The target is a quercetin dioxygenase-like cupin family protein from Streptosporangiales, possibly a single domain of it.

Target sequence: MSVVPESVVPGSFVSGTEARRIETPNGVMTTLASPTQGRAGQAVWRVDAKPGMVGPVHAFDTELVWTWLSGAAVVRLGGERYEVGPGDTMVLPADVSRQMYADPEHGFVSVVVASAGARVYNPGGVSDPDACALAPKATERLVPLWAR

Starting binder sequence: GPAYLAKQIAEFKELLENYPMAQRNLADQKAALKKAKADKGMDKKDKKKLIAIAKRRIGTLTLYLAGAVDVIKEEAQDIAEEIEKVKEELAQQ

Predicted complex (target, then binder):
Amino acid sequence: MSVVPESVVPGSFVSGTEARRIETPNGVMTTLASPTQGRAGQAVWRVDAKPGMVGPVHAFDTELVWTWLSGAAVVRLGGERYEVGPGDTMVLPADVSRQMYADPEHGFVSVVVASAGARVYNPGGVSDPDACALAPKATERLVPLWAR
Amino acid sequence: GPAYLAKQIAEFKELLENYPMAQRNLADQKAALKKAKADKGMDKKDKKKLIAIAKRRIGTLTLYLAGAVDVIKEEAQDIAEEIEKVKEELAQQ
């Protein structure tokens, strides 16, 4: 057992029990690492999706990698449909529209990796009833709170 | 160091710009809800759908704004701490 060394670089350890958690109507987003959480060059977060949630239609301006740890989802990506479950990984290209449908009984748990500064937006604008409310106008882009 | 601090400030400015955008989007959804409720010519089923959509979006934006306040406070404190670190670094030369 060691005392925290004086040479430890601040922000090299991100406590799981003190991690930033952001509630959404669809579930909880937990930051695992990000520019403000561990000074990471990536944003890494956990998604705990409620059973049966239907996520927003949205895109990111950078590539995302999603790995599912439990539960299941249907992912619609660029007009294609994927059924995912534990151990599955999807690479979501930048600027391709996606929407996720969580398993009605179990929801899902996933880990997501993106480059620092990844921004979410609505490629079709705000007219779609399923459009992401965080960035409802086509020109609005933002880094989600859980990825800062 | 000074480079890290500059990056923190730039990213914080972006967060501060996003906050009023979310406030405006919330106001727009509240207006849409009011308009949908007041529309006497709309089919009852269609009206119910529009009201549900607006309420869902209001919920999302309300939770975002609440979370954003906490993140803004945290990042402002982080920047204040980094300013002190940079001042100490420069004084040591």

All structures and binding effects here are computed predictions, not measurements.

The first candidate is Glu11Asp/Val71Ser. The binder's Glu11, in helix 1, makes a backbone hydrogen bond with target Arg148; Val71, in helix 2, rests against target Arg20 and Leu145. What is the predicted binding consequence?

Result: A large decline. Asp11 loses the hydrogen bond, and Ser71 only grazes valine's partners. Shorter reach and lost hydrophobic contact may both contribute. The starting design remains the running best.

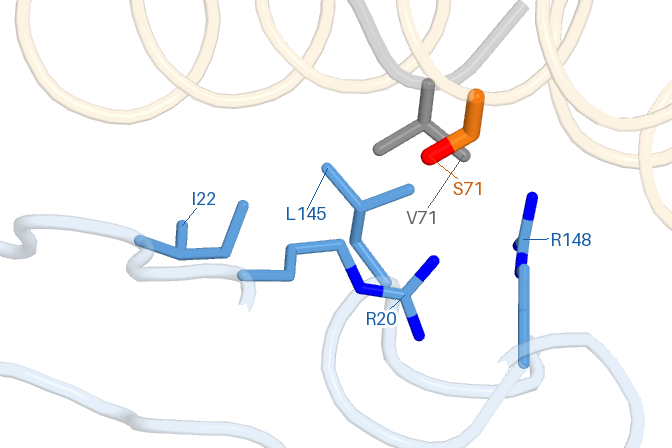
Val71Ser near target Arg20, Ile22, Leu145 and Arg148, with the old side chain gray, the new one orange and target residues blue. These views use one predicted model apiece and draw its polar contacts as dashes; the text follows the consensus of the predictions, so the two can differ.

Glu11Trp/Asn18Glu changes the same Glu11 and the binder's Asn18, which brushes target Arg141 and Leu142 from helix 1. Might this candidate be expected to bind more poorly?

Result: No; it should bind better, and it becomes the running best. Trp11 keeps the backbone bond and lies against target Pro35 and Thr36, while Glu18 settles on Leu142. The broad ring probably adds buried surface, though either edit could supply the gain.

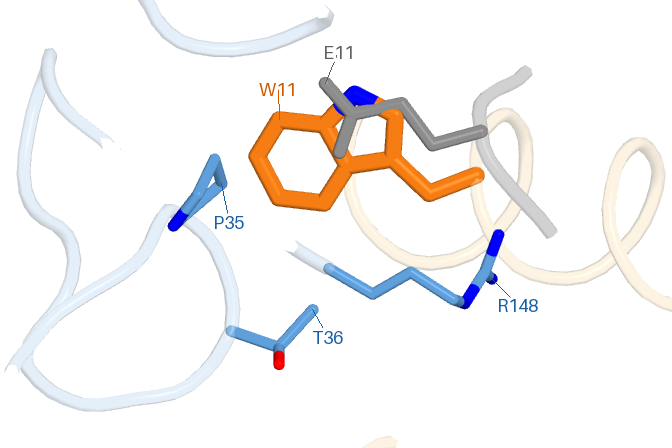
Glu11Trp with target Pro35, Thr36 and Arg148.

In helix 2, the binder's Leu63 touches target Thr24 and Pro25, and Glu75 forms salt bridges with target Arg20 and Arg148. Does Leu63Phe/Glu75Val cost any predicted binding?

Result: Yes, a great deal. Phe63 keeps leucine's partners and adds target Glu23, but Val75 trades the salt bridges for contact with target Thr36. A nonpolar side chain probably suits the flanking arginines poorly.

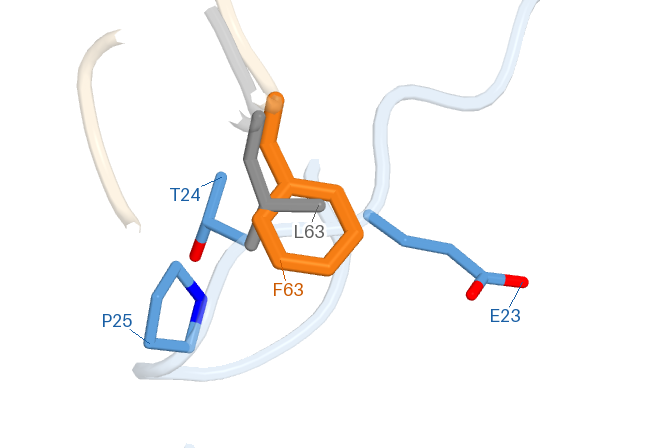
Leu63Phe with target Glu23, Thr24 and Pro25.

Gly1Asp/Glu75Gln alters that same salt-bridging glutamate and the binder's first residue, which skims target Arg39. Does predicted binding rise?

Result: No, it stays about flat, and the running best stands. Asp1 remains peripheral, and Gln75 only brushes the arginines. Position 75 may not need its charge if it stays polar, although a new salt bridge from binder Glu18 to Arg148 could be compensating.

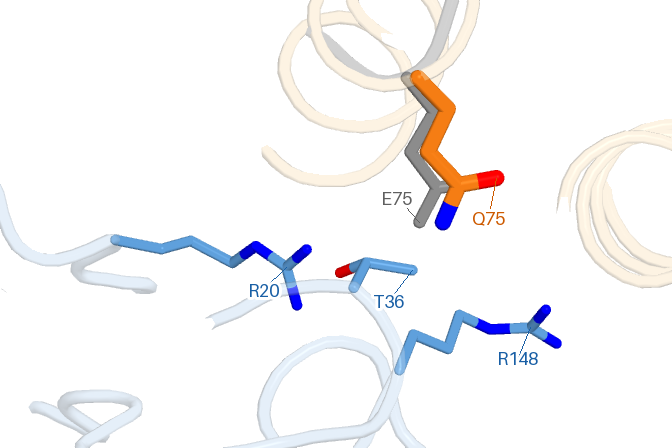
Glu75Gln with target Arg20, Thr36 and Arg148.

Next is Glu18Lys/Ala68Asp. The binder's Glu18 lies against target Leu142, and Ala68, in helix 2, against target Leu145. How would you describe the expected effect on binding?

Result: A large decline. No reliable bound arrangement emerges, so the new contacts are unknown. Lysine among target arginines and aspartate against a leucine are both plausible liabilities.

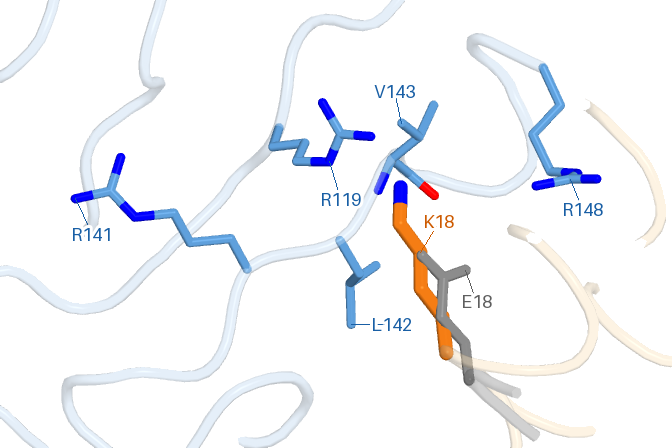
Glu18Lys, laid onto the earlier design's pose, with target Arg119, Arg141, Leu142, Val143 and Arg148.

Along helix 1, the binder's Leu15 meets target Arg148, and Met21 meets target Glu140. Might Leu15Ile/Met21Arg be expected to weaken binding?

Result: No; binding should be similar, and neither edit is kept. Ile15 preserves the contact, and Arg21 forms a salt bridge with Glu140. Contacts lost by binder Arg57 and Leu61 may offset that new pairing.

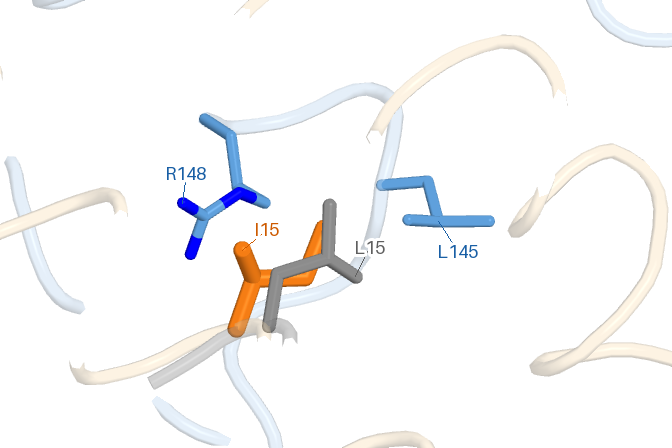
Leu15Ile with target Leu145 and Arg148.

Glu18Gln/Glu75Ile replaces the binder's glutamate on target Leu142 and the one bridging target Arg20 and Arg148. Is there a predicted cost?

Result: Yes, binding is expected to fall. Gln18 keeps Leu142 and adds hydrogen bonds to Arg148 and the target's Arg141 backbone. Ile75 touches Thr36 but gives the arginines no polar partner, making it the likelier cause.

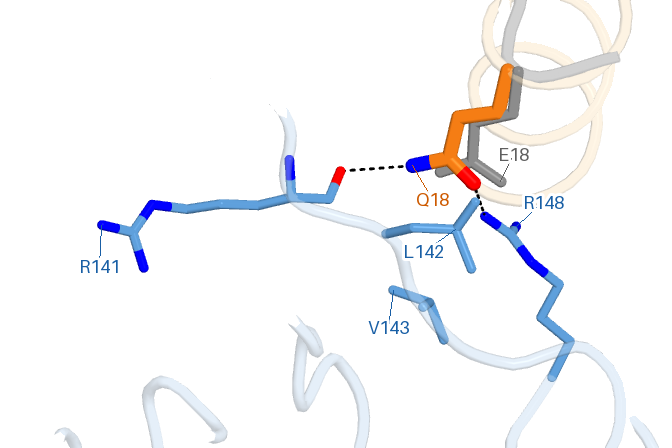
Glu18Gln with target Arg141, Leu142, Val143 and Arg148.

Ala68Phe/Glu75Tyr puts aromatic rings in place of the binder's alanine on target Leu145 and its glutamate between the arginines. Does computed binding rise?

Result: No, it falls. Phe68 finds no partner beyond Leu145, and Tyr75 leans on target Thr36 and Arg148 without salt bridges. Either ring may be too bulky for its site.

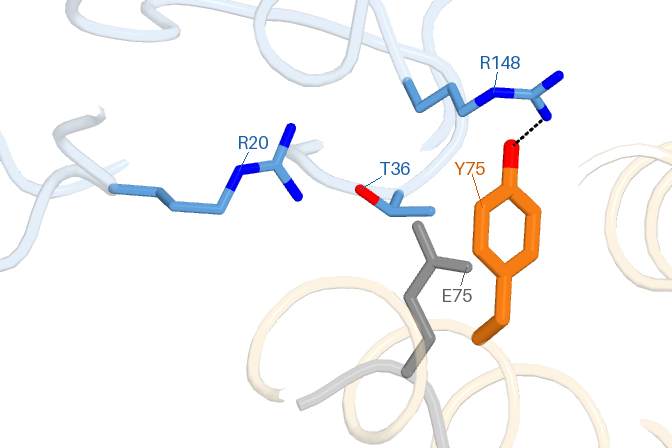
Glu75Tyr with target Arg20, Thr36 and Arg148.

The binder's Trp11 covers target Pro35 and Thr36 and bonds to Arg148, while Tyr64, in helix 2, contacts target Leu134, Leu142 and Leu145. What binding consequence is predicted for Trp11Ile/Tyr64Gly?

Result: A large decline. Ile11 keeps Pro35 and Thr36 but loses the hydrogen bond, and Gly64 leaves the leucines largely uncovered. The binder shifts, losing contacts with target Pro129 and Pro136. This suggests tyrosine is an anchor, though its edit is not tested alone.

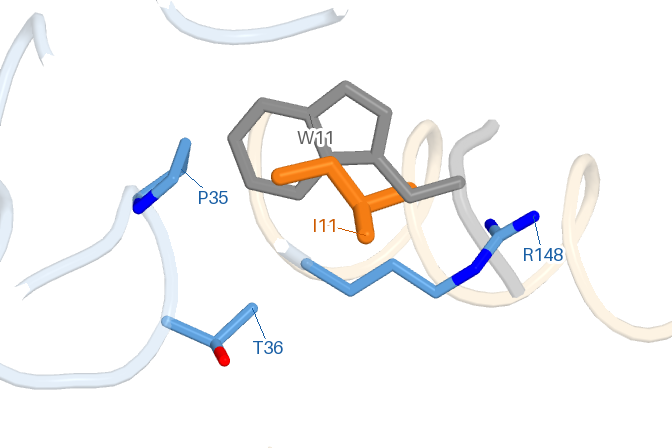
Trp11Ile with target Pro35, Thr36 and Arg148.

Glu14Trp/Leu63Phe changes a helix 1 glutamate that forms a salt bridge with target Arg119, plus the leucine on target Thr24 and Pro25. Should we expect poorer binding?

Result: No; it should be similar, and the running best is unchanged. Trp14 spreads over target Gly117, Arg119 and Val143, perhaps making up for the salt bridge, and Phe63 keeps Pro25. Phenylalanine's apparent tolerance here points toward Glu75Val in the earlier pairing.

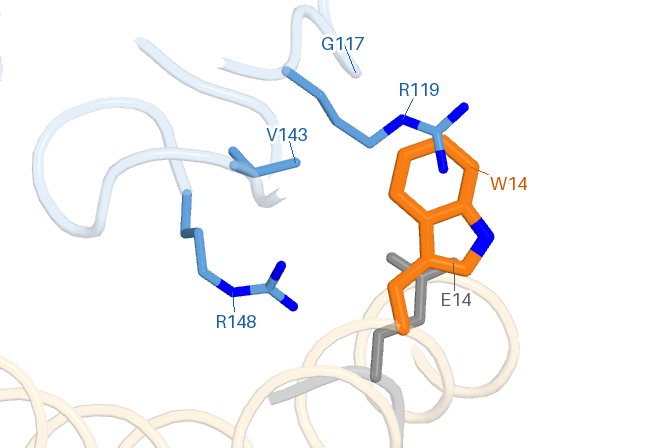
Glu14Trp with target Gly117, Arg119, Val143 and Arg148.

The binder's Leu15 sits against target Arg148, and Glu18 against target Leu142. Does Leu15Phe/Glu18Asp give up any modelled binding?

Result: No, it holds about level, and neither edit is carried forward. Phe15 also reaches target Leu145; Asp18 adds a salt bridge to Arg119 and a hydrogen bond to the Val143 backbone. Losses elsewhere, including binder Glu75's bridge to Arg20, may cancel these gains.

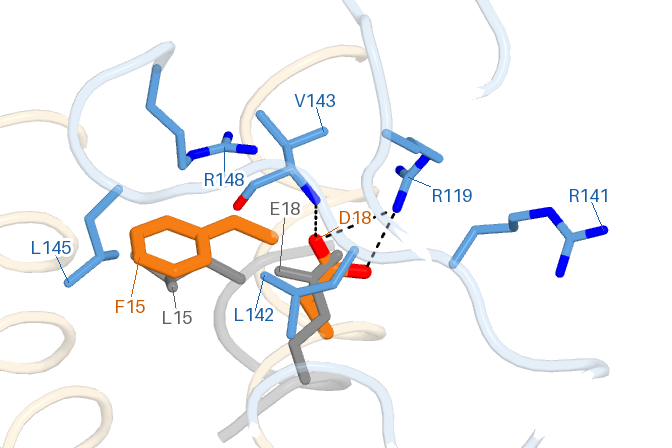
Leu15Phe/Glu18Asp with target Arg119, Leu142, Val143, Leu145 and Arg148.

Early in helix 1, the binder's Tyr4 touches target Arg39 and hydrogen-bonds to the Pro35 backbone. In helix 2, Glu74 forms a salt bridge with target Arg20 and a hydrogen bond with Gln37. Is binding predicted to rise after Tyr4Val/Glu74Leu?

Result: No, it drops. Val4 makes no lasting contact, and Leu74 only skims the surface. Neither side chain can hydrogen-bond, which probably matters at this polar patch.

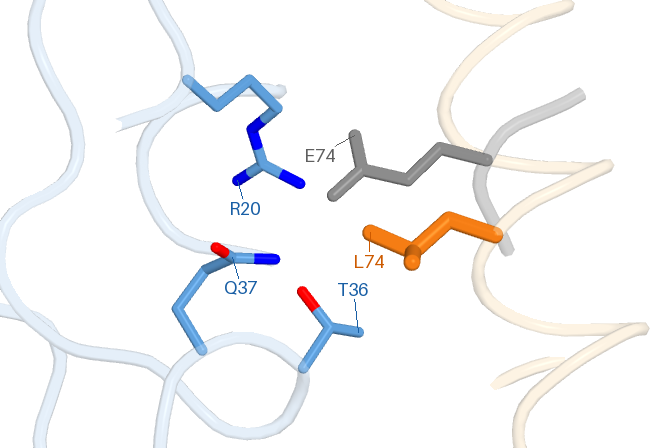
Glu74Leu with target Arg20, Thr36 and Gln37.

The binder's Ala22, in helix 1, has no consistent target contact, and Gly67, in helix 2, just grazes target Ile22 and Leu145. What should Ala22Leu/Gly67Gln do to predicted binding?

Result: Improvement. This candidate becomes the running best. Leu22 reaches target Leu134 and Leu142, while Gln67 lies along target Ile22 and Glu23 and hydrogen-bonds to the Glu23 backbone. Both appear to fill unused space, so the credit cannot be divided.

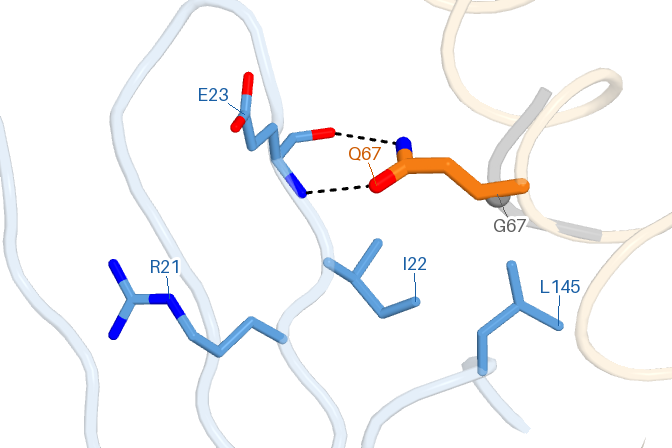
Gly67Gln with target Arg21, Ile22, Glu23 and Leu145.

In helix 1, the binder's Phe12 brushes target Arg148, and Glu18 now both touches target Leu142 and bonds to the Val143 backbone. Might Phe12His/Glu18Met be expected to bind more poorly?

Result: No; binding should be similar, and the running best stays. His12 remains marginal, and Met18 keeps Leu142 without the hydrogen bond. A negative charge at position 18 seems dispensable.

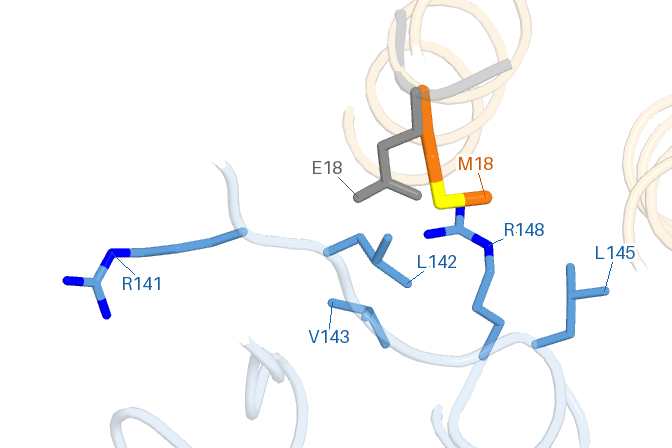
Glu18Met with target Arg141, Leu142, Val143, Leu145 and Arg148.

In helix 2, the binder's Leu61 rests on target Ala133 and Leu134, and Gln67 on target Ile22 and Glu23. Does Leu61Asp/Gln67Arg cost anything in predicted binding?

Result: Yes, the loss is large. Asp61 gives up Leu134, and binder Leu22 loses its leucine partners. Arg67 keeps Ile22 but bonds to the target's Arg21 backbone instead of Glu23. A charge beside the hydrophobic patch is a likely cause, though Arg67 may contribute.

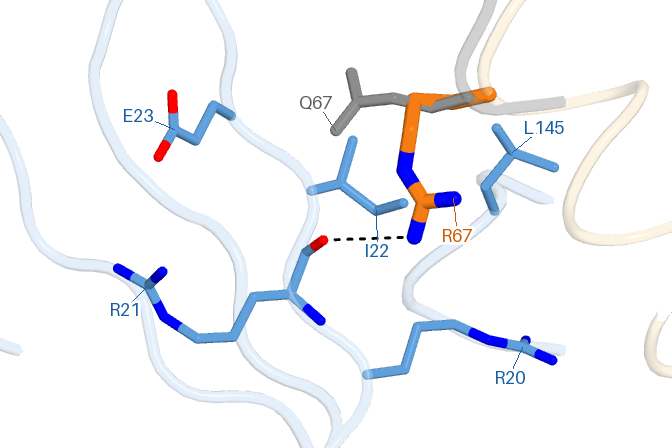
Gln67Arg with target Arg20, Arg21, Ile22, Glu23 and Leu145.

The best design overall carries Glu11Trp/Asn18Glu/Ala22Leu/Gly67Gln. It is predicted to bind far better than the start, with a confidently modelled interface.

Final binder sequence: GPAYLAKQIAWFKELLEEYPMLQRNLADQKAALKKAKADKGMDKKDKKKLIAIAKRRIGTLTLYLAQAVDVIKEEAQDIAEEIEKVKEELAQQ

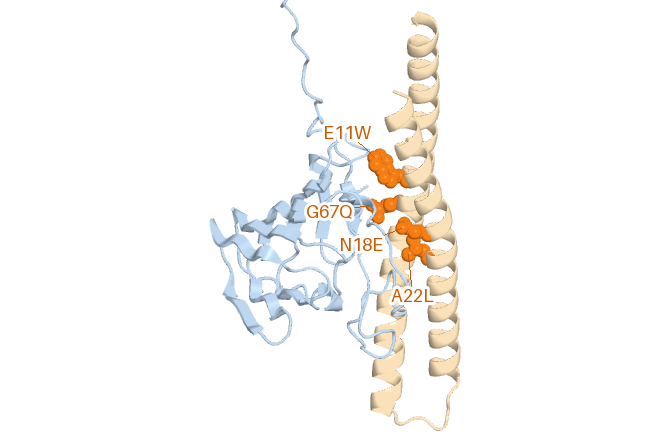
The final complex, with the target pale blue, the binder pale orange and side chains that differ from the start as orange spheres.

The predictions favor hydrophobic cover for the target's Leu134, Leu142 and Leu145, supplied by binder Leu22, Leu61, Tyr64, Ala68 and Val71. They also favor binder Trp11 over target Pro35 and Thr36, and Gln67 along the strand at target Ile22 and Glu23. Near the target's arginines, they favor polar partners: binder Tyr4, Glu74, and glutamate or glutamine at 75. Binder positions 14, 15, 18, 21 and 63 allow some variety, and added contacts there need not help.

Since every edit comes paired, the cautions are inferences. The predictions argue against shrinking binder Tyr64 or Val71, placing aspartate at 61 or 68, lysine at 18 or arginine at 67, and putting hydrophobic or aromatic residues in place of the glutamates at 74 and 75.